The target is a GreA/GreB family elongation factor from an unclassified Halomonas.

Target sequence: MEKIEELAAGAGGDPSVASIDRMIRIVDLSTGERRTYTLTEPGKANPRRGLVSIFSPLGAALLSSKVGEVVKVVMMGFEKEVRIIEVQ

Starting binder sequence: SVPIENVPLEDMKELSIAHIKEEAKELKELIKELKKQGYDFSDLLKRVEEKEKQLVEEVKNAKTNNQVWDLLVEPALFVIDALAEIVKEIKARQ

In silico complex, binder last:
Amino acid sequence: MEKIEELAAGAGGDPSVASIDRMIRIVDLSTGERRTYTLTEPGKANPRRGLVSIFSPLGAALLSSKVGEVVKVVMMGFEKEVRIIEVQ
Amino acid sequence: SVPIENVPLEDMKELSIAHIKEEAKELKELIKELKKQGYDFSDLLKRVEEKEKQLVEEVKNAKTNNQVWDLLVEPALFVIDALAEIVKEIKARQ
């Protein structure tokens, strides 16, 4: 419920909040590597182009996060910590 | 959950390959069951088999845990897209 409300507000709301159709830049806190993703609805996902679904583990972890926030992404029992450095 | 930097590469590969194969198996079993109910997802089945083979080979060839991690994004997205396609077709026939 909370994430759904934040999704509904994201297009016209806080520019620092990750939401659907926005480009999210992160940094991997263990390696310093930077990555860029765009959060999408399921039918538009294309991971090789950086388009990740909000229903995937990565997309769901990034959804509603804010610039400066450290987010733990868990996939298949493995985890990585990333910091949100930009939302456009 | 285990930080990826704490996992030996070969263990990460083995677990990731097992996961990819299990996800593909579950999708194929769902498609088979839906065929008994009159749905034809044979094109999706072929895409599942091709994606499984592609990802398994890419994991085998990975050199770092981060390369494996990047590949793990694809199984989750493919499963979500496959399930969405299935739901859309079922709704269209109700």

All structures and effects on binding described here are computed predictions, and none is a measurement.

## Candidate 1: Glu74Phe + Leu77Val

In the binder's third helix, Glu74 lies against target Pro47 and Arg48, forming a salt bridge with the arginine. Leu77 packs against target Ala45, Pro47, Val52, Ser53 and Ser56.

The candidate scores level with the starting design, which remains the baseline. Phe74 keeps only Pro47 and Val77 only Ala45, while binder Lys51 no longer sits near the like charge of target Arg48. That relief may offset the lost contacts.

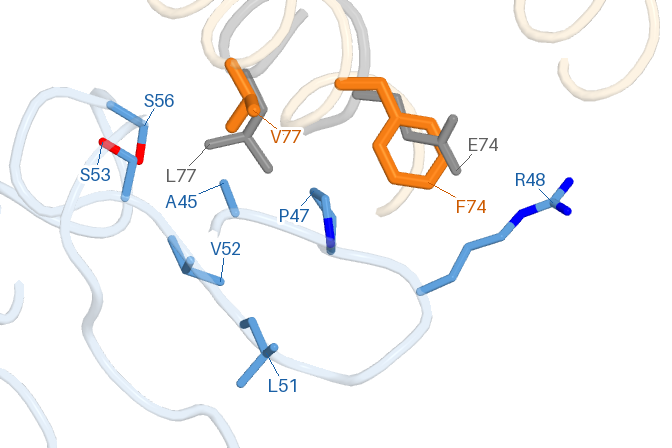
Glu74Phe and Leu77Val near target Ala45, Pro47 and Arg48, with old side chains in gray, new ones in orange and target residues in blue. Only one of the repeated predictions is pictured each time, with dashes for its possible hydrogen bonds; a bond that most other predictions lack is treated as absent in the text.

## Candidate 2: Asp81Asn

Binder Asp81, further along helix 3, only grazes the target loop at Pro42, Gly43 and Ala45.

This variant is predicted to bind much more tightly and becomes the baseline. Asn81 hydrogen-bonds to the backbone of target Gly43, Lys44 and Ala45 and packs against Gly43 and Ala45. The likely reason is that an amide can donate hydrogen bonds to backbone carbonyls, which a charged carboxylate cannot.

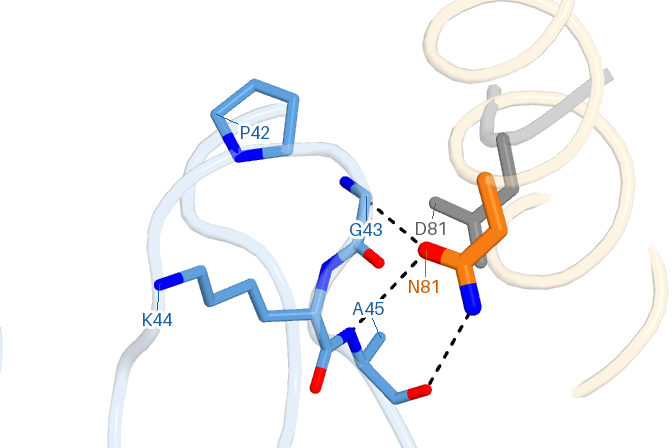
Asp81Asn beside target Pro42, Gly43, Lys44 and Ala45.

## Candidate 3: His19Asn + Ala76Pro

His19, in binder helix 1, rests on target Met76. Ala76, in helix 3, lightly touches target Pro57.

The pair is predicted to be advantageous, and both substitutions enter the baseline. Asn19 still meets Met76, and Pro76 packs against Pro57, although binder Asn81 loses its packing on target Ala45. The proline ring plausibly supplies extra nonpolar surface, but this candidate cannot separate the two effects.

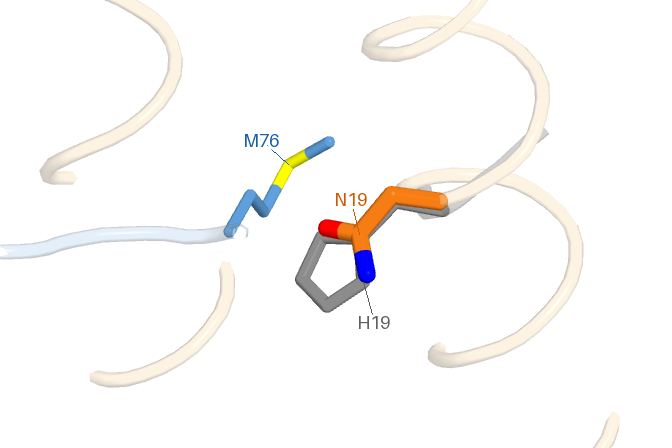
His19Asn next to target Met76.

## Candidate 4: Pro3Val + Glu58His

Pro3, in the binder's N-terminal loop, packs against target Glu79. Glu58, in helix 2, forms a salt bridge with target Arg48.

The result is expected to be a weaker binder and is set aside. Val3 keeps the Glu79 contact, but His58 finds no steady partner, and binder Glu74 also loses Arg48. Losing these salt bridges may outweigh a new hydrogen bond from binder Glu5 to target Ser30, though Val3 could also contribute.

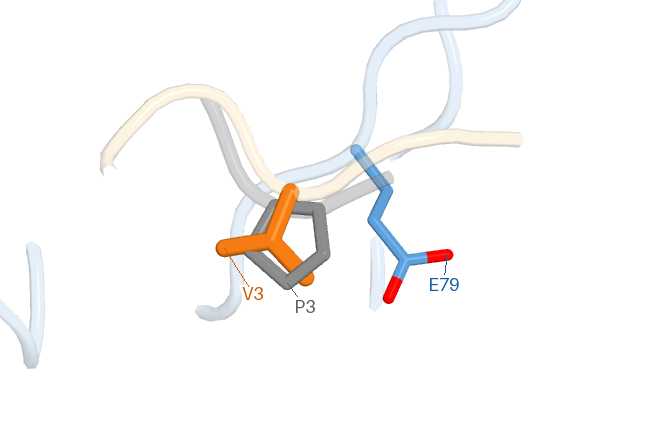
Pro3Val next to target Glu79.

## Candidate 5: Pro3Ser + Pro76Ala

Both binder prolines make packing contacts, Pro3 with target Glu79 and Pro76 with target Pro57.

This candidate scores far below the baseline and is dropped. It cannot be placed reliably on the target, so there are no new contacts to interpret. Earlier designs docked with Ala76, so that reversion alone seems an incomplete explanation.

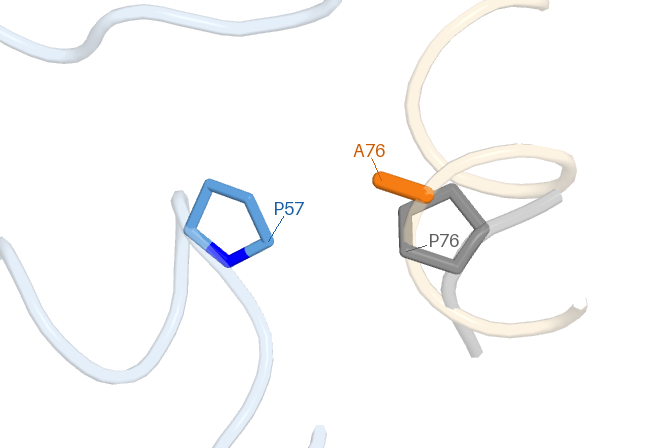
Pro76Ala next to target Pro57.

## Candidate 6: Pro3Arg + Asn19Tyr

Binder Pro3 sits against target Glu79, and binder Asn19 against target Met76.

The substitutions are predicted to be tolerated, with no clear gain, so the baseline stands. Arg3 keeps the packing and adds a salt bridge to Glu79, while Tyr19 rests on Met76. An exposed charge pair often adds little, because water already satisfies both partners.

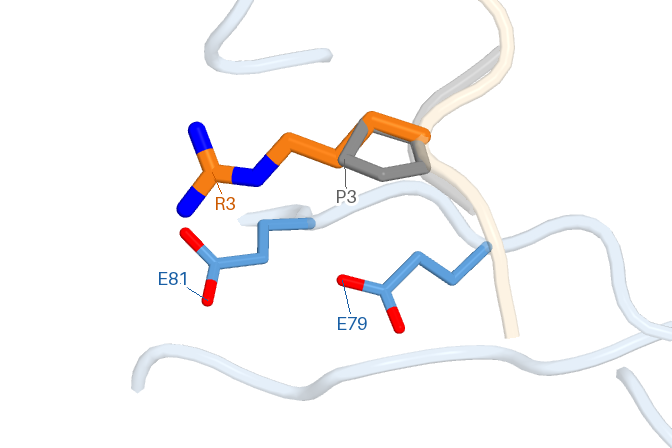
Pro3Arg near target Glu79 and Glu81.

## Candidate 7: Leu71Gln

Leu71, in binder helix 3, makes only glancing contact with target Arg48.

The substitution is predicted to be very damaging and is rejected. Gln71 has no steady target contact. Binder Leu72 shifts from target Met76 and Phe78 to Met75, and binder Pro76 leaves target Pro57, although binder Val73 gains target Pro47. Leu71 may therefore help position the helix, a job a polar side chain could do poorly.

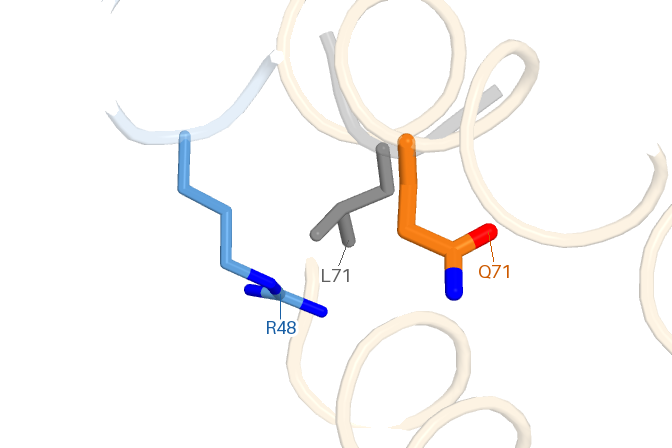
Leu71Gln near target Arg48.

## Candidate 8: Glu74Gln

Binder Glu74 packs against target Pro47 and Arg48 and pairs with the arginine's charge.

With the amide, the design is predicted to bind far more weakly, so glutamate stays. Gln74 touches only Pro47. The salt bridge from binder Glu58 to Arg48 also disappears, and binder Leu77 loses target Ser56. The charge appears to hold Arg48 in place in this baseline. It is not a universal requirement, since Phe74 was tolerated alongside Val77 in the starting design.

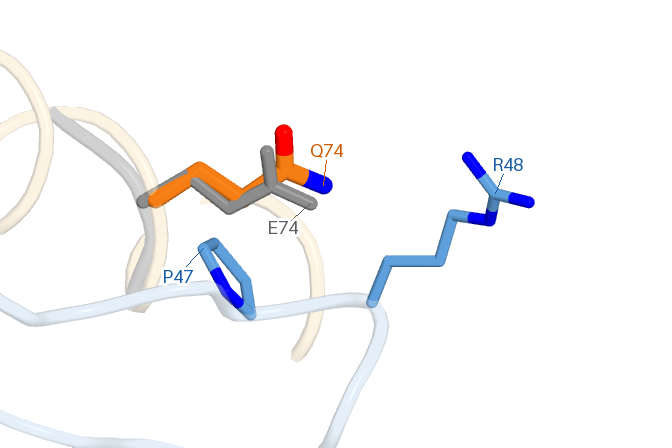
Glu74Gln beside target Pro47 and Arg48.

## Candidate 9: Glu74Asp + Asn81Met

Binder Glu74 engages target Pro47 and Arg48, while binder Asn81 hydrogen-bonds to the target backbone from Gly43 to Ala45.

A much weaker binder is expected, and neither substitution is kept. The shorter Asp74 preserves the salt bridge but not the packing. Met81 merely brushes target Pro42, and its side chain cannot replace the amide's hydrogen bonds. Binder Leu77 and Ile80 lose contacts too, suggesting that this stretch of helix loosens, with either substitution possibly responsible.

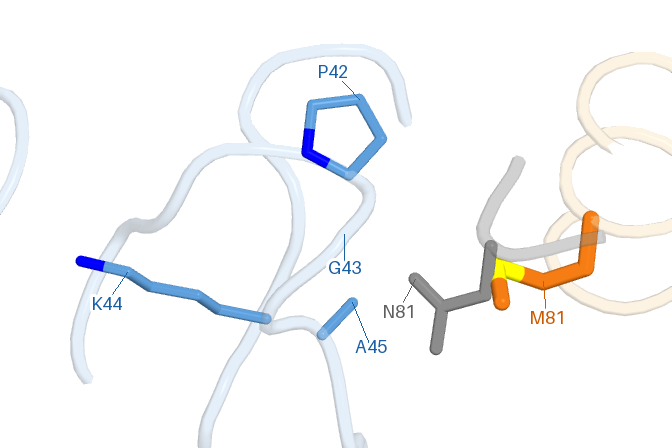
Asn81Met beside target Pro42, Gly43, Lys44 and Ala45.

## Candidate 10: Val7Leu + Glu74Trp

Val7, in the binder's N-terminal loop, packs against target Phe78. Binder Glu74 makes its salt bridge with target Arg48, next to Pro47.

The combination scores well below the baseline and is discarded. Leu7 still meets Phe78, and Trp74 covers Pro47 and Arg48 without a salt bridge. Contacts around target Met76 and Gly77 also rearrange. The lost charge may matter, as with Gln74, but added bulk at either position could too.

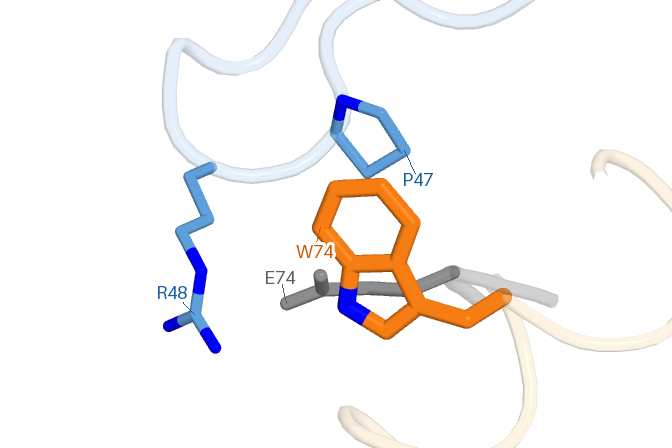
Glu74Trp beside target Pro47 and Arg48.

## Candidate 11: Ser1Asp + Leu71Ala

Binder Ser1 touches target Val74, Gly77 and Glu79 and hydrogen-bonds to Glu79. Binder Leu71 just reaches target Arg48.

Predicted binding is much weaker, so the baseline is unchanged. Asp1 keeps the packing but trades the hydrogen bond for a negative charge close to Glu79. Ala71 has no steady target contact. Charge repulsion and loss of the leucine's support are both plausible causes.

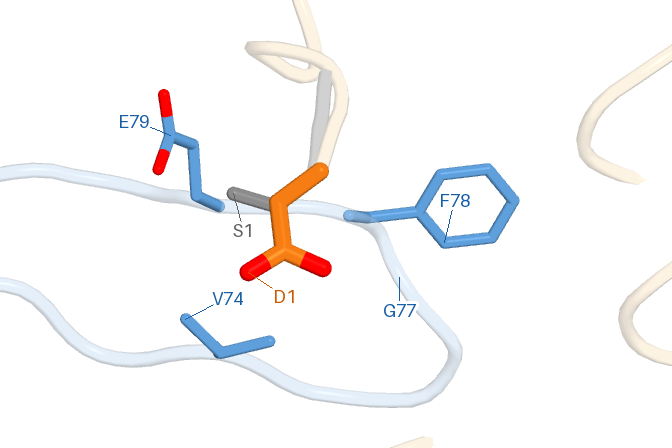
Ser1Asp near target Val74, Gly77 and Glu79.

## Candidate 12: Leu77Asn

Binder Leu77 sits among target Ala45, Pro47, Val52, Ser53 and Ser56.

The variant is expected to be a stronger binder and becomes the baseline. Asn77 retains Ala45, Pro47 and Val52 and hydrogen-bonds to the backbone of Ser53. Binder Val73 also packs against target Pro47, and binder Asn81 regains its packing on target Ala45. A site that looks suited to leucine thus seems to prefer a compact side chain that can also satisfy a backbone polar group.

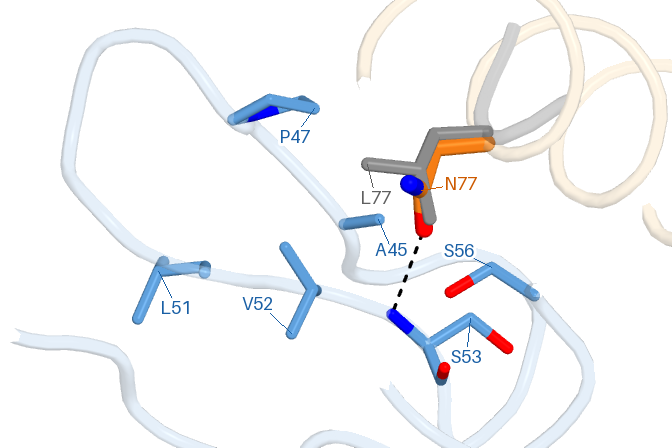
Leu77Asn among target Ala45, Pro47, Val52, Ser53 and Ser56.

## Candidate 13: Ser1Gly + Val73Ala

Binder Ser1 hydrogen-bonds to target Glu79 and touches Val74 and Gly77. Binder Val73, in helix 3, packs against target Pro47, Leu58 and Met75.

Trimming both is predicted to be damaging, and the pair is not kept. Gly1 only skims Gly77 and Glu79, while Ala73 reaches just Pro47. Binder Asn77 also loses target Val52. The missing hydrogen bond and the reduced hydrophobic packing could each account for the decline.

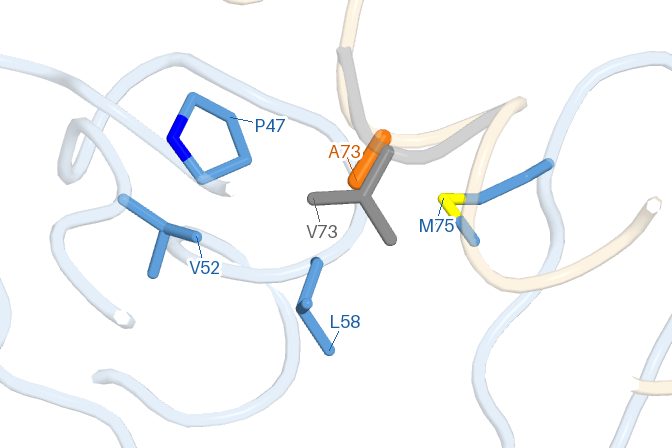
Val73Ala near target Pro47, Leu58 and Met75.

## Candidate 14: Leu71Ile + Ile80Met

Binder Leu71 lies at the fringe of target Arg48. Ile80, in the same helix, packs against target Pro42, Ser53, Phe55 and Ser56.

This design is predicted to bind more weakly and is passed over. Ile71 makes no steady target contact, and Met80 only grazes Gly43 and Phe55. Branched isoleucine may fit that surface better than flexible methionine, although the change at 71 could share the blame.

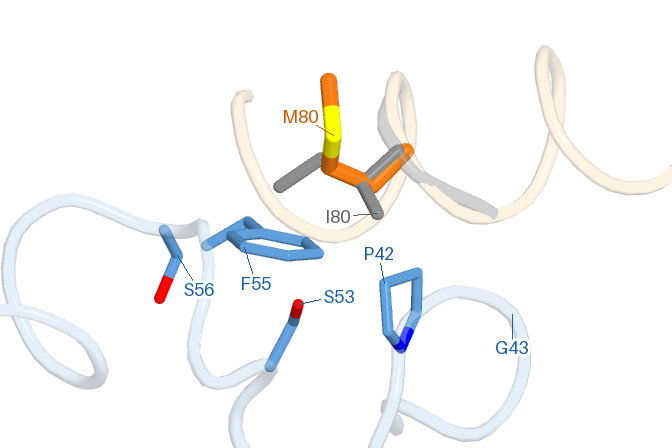
Ile80Met near target Pro42, Gly43, Ser53, Phe55 and Ser56.

## Candidate 15: Glu5Asp + Asn77Lys

Glu5, in the binder's N-terminal loop, has marginal contact with target Ser30. Binder Asn77 packs against target Ala45, Pro47 and Val52 and bonds to the Ser53 backbone.

The candidate scores far below the baseline and is abandoned. No dependable bound arrangement emerges, so contacts cannot explain the result. A long, charged lysine might be hard to accommodate in the asparagine's site, but its effect is not isolated.

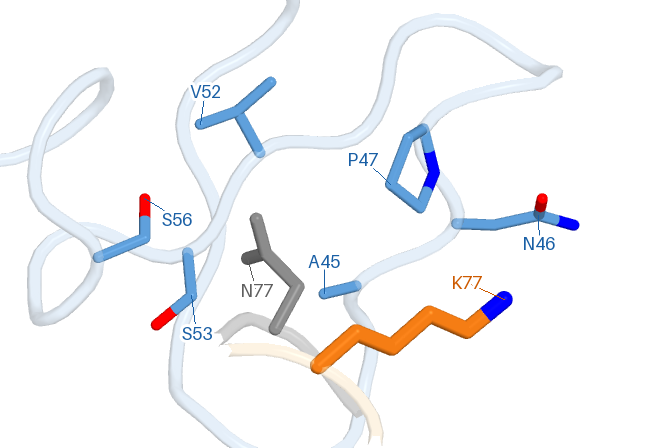
Asn77Lys among target Ala45, Pro47, Val52 and Ser53.

## Candidate 16: Ile4Leu + Met12Val

Binder Ile4 packs against target Phe78 and Lys80 and shares a backbone hydrogen bond with Glu79. Met12, in binder helix 1, also touches Phe78.

Predicted binding is essentially unchanged, and the baseline is retained. Both new residues keep Phe78, and Leu4 preserves the backbone bond while losing Lys80. Binder Asn66 gains hydrogen bonds to target Asp28 and Thr31. The Phe78 patch seems to accept varied hydrophobic shapes.

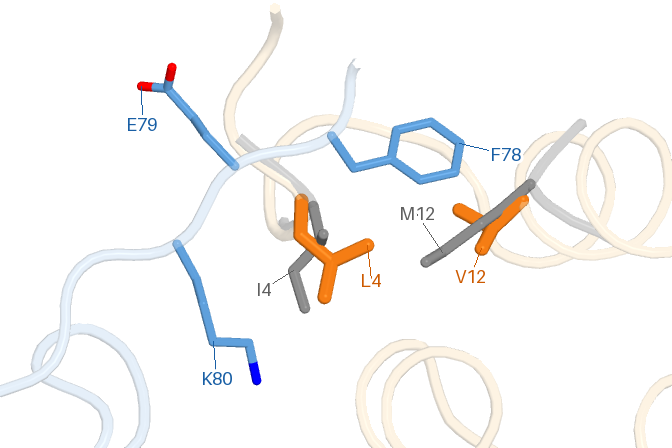
Ile4Leu and Met12Val near target Phe78, Glu79 and Lys80.

## Candidate 17: Asn19His

Binder Asn19 rests on target Met76, and this substitution restores the starting residue.

It scores about the same as the baseline, so asparagine stays. His19 makes the same contact. This suggests that Pro76 supplied the gain in candidate 3, although the background now includes Asn77.

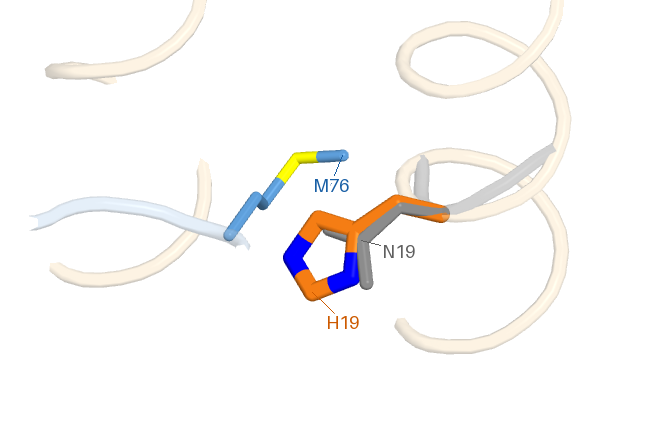
Asn19His next to target Met76.

## What the target wants

The best design carries His19Asn + Ala76Pro + Leu77Asn + Asp81Asn. It has a confidently modelled interface and is predicted to bind much more tightly than the starting design.

Final binder sequence: SVPIENVPLEDMKELSIANIKEEAKELKELIKELKKQGYDFSDLLKRVEEKEKQLVEEVKNAKTNNQVWDLLVEPPNFVINALAEIVKEIKARQ

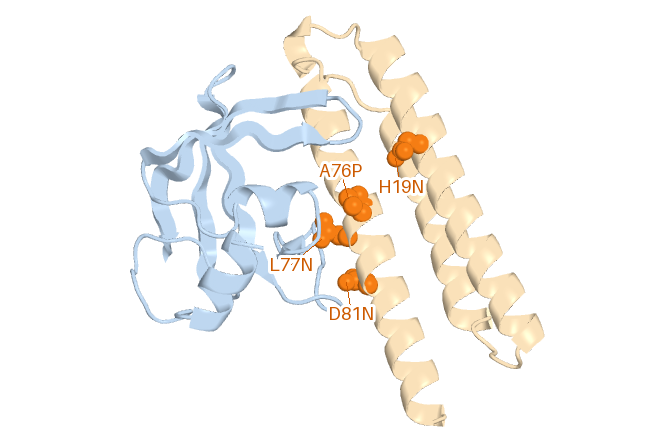
The final complex, with the target in pale blue, the binder in pale orange and side chains that differ from the start as orange spheres.

The predictions favor a third helix that offers amides to the target's backbone: Asn81 for Gly43 to Ala45, and Asn77 for Ser53. Around these, they favor compact nonpolar binder residues, with Val73 against target Leu58 and Met75, Pro76 against Pro57, and Ile80 against Pro42 and Phe55. The evidence for these three comes from paired substitutions. Binder Glu74, supported by Glu58, is the preferred partner for target Arg48, and Leu71 is worth keeping despite its slight contact.

Target Phe78 is surrounded by hydrophobic binder residues 4, 7, 12, 15, 69 and 72, while the binder's N-terminus bonds to the backbone of target Gly77 and Glu79. Binder Trp69 and the salt bridge from Asp70 to target Arg35 persist, but their importance is untested. Positions 4, 12 and 19 appear permissive.

The predictions argue most directly against glutamine at binder position 71 or 74 and aspartate at 81. With less certainty, they disfavor a negative charge at position 1, a smaller residue at 73, lysine at 77 and methionine at 80 or 81.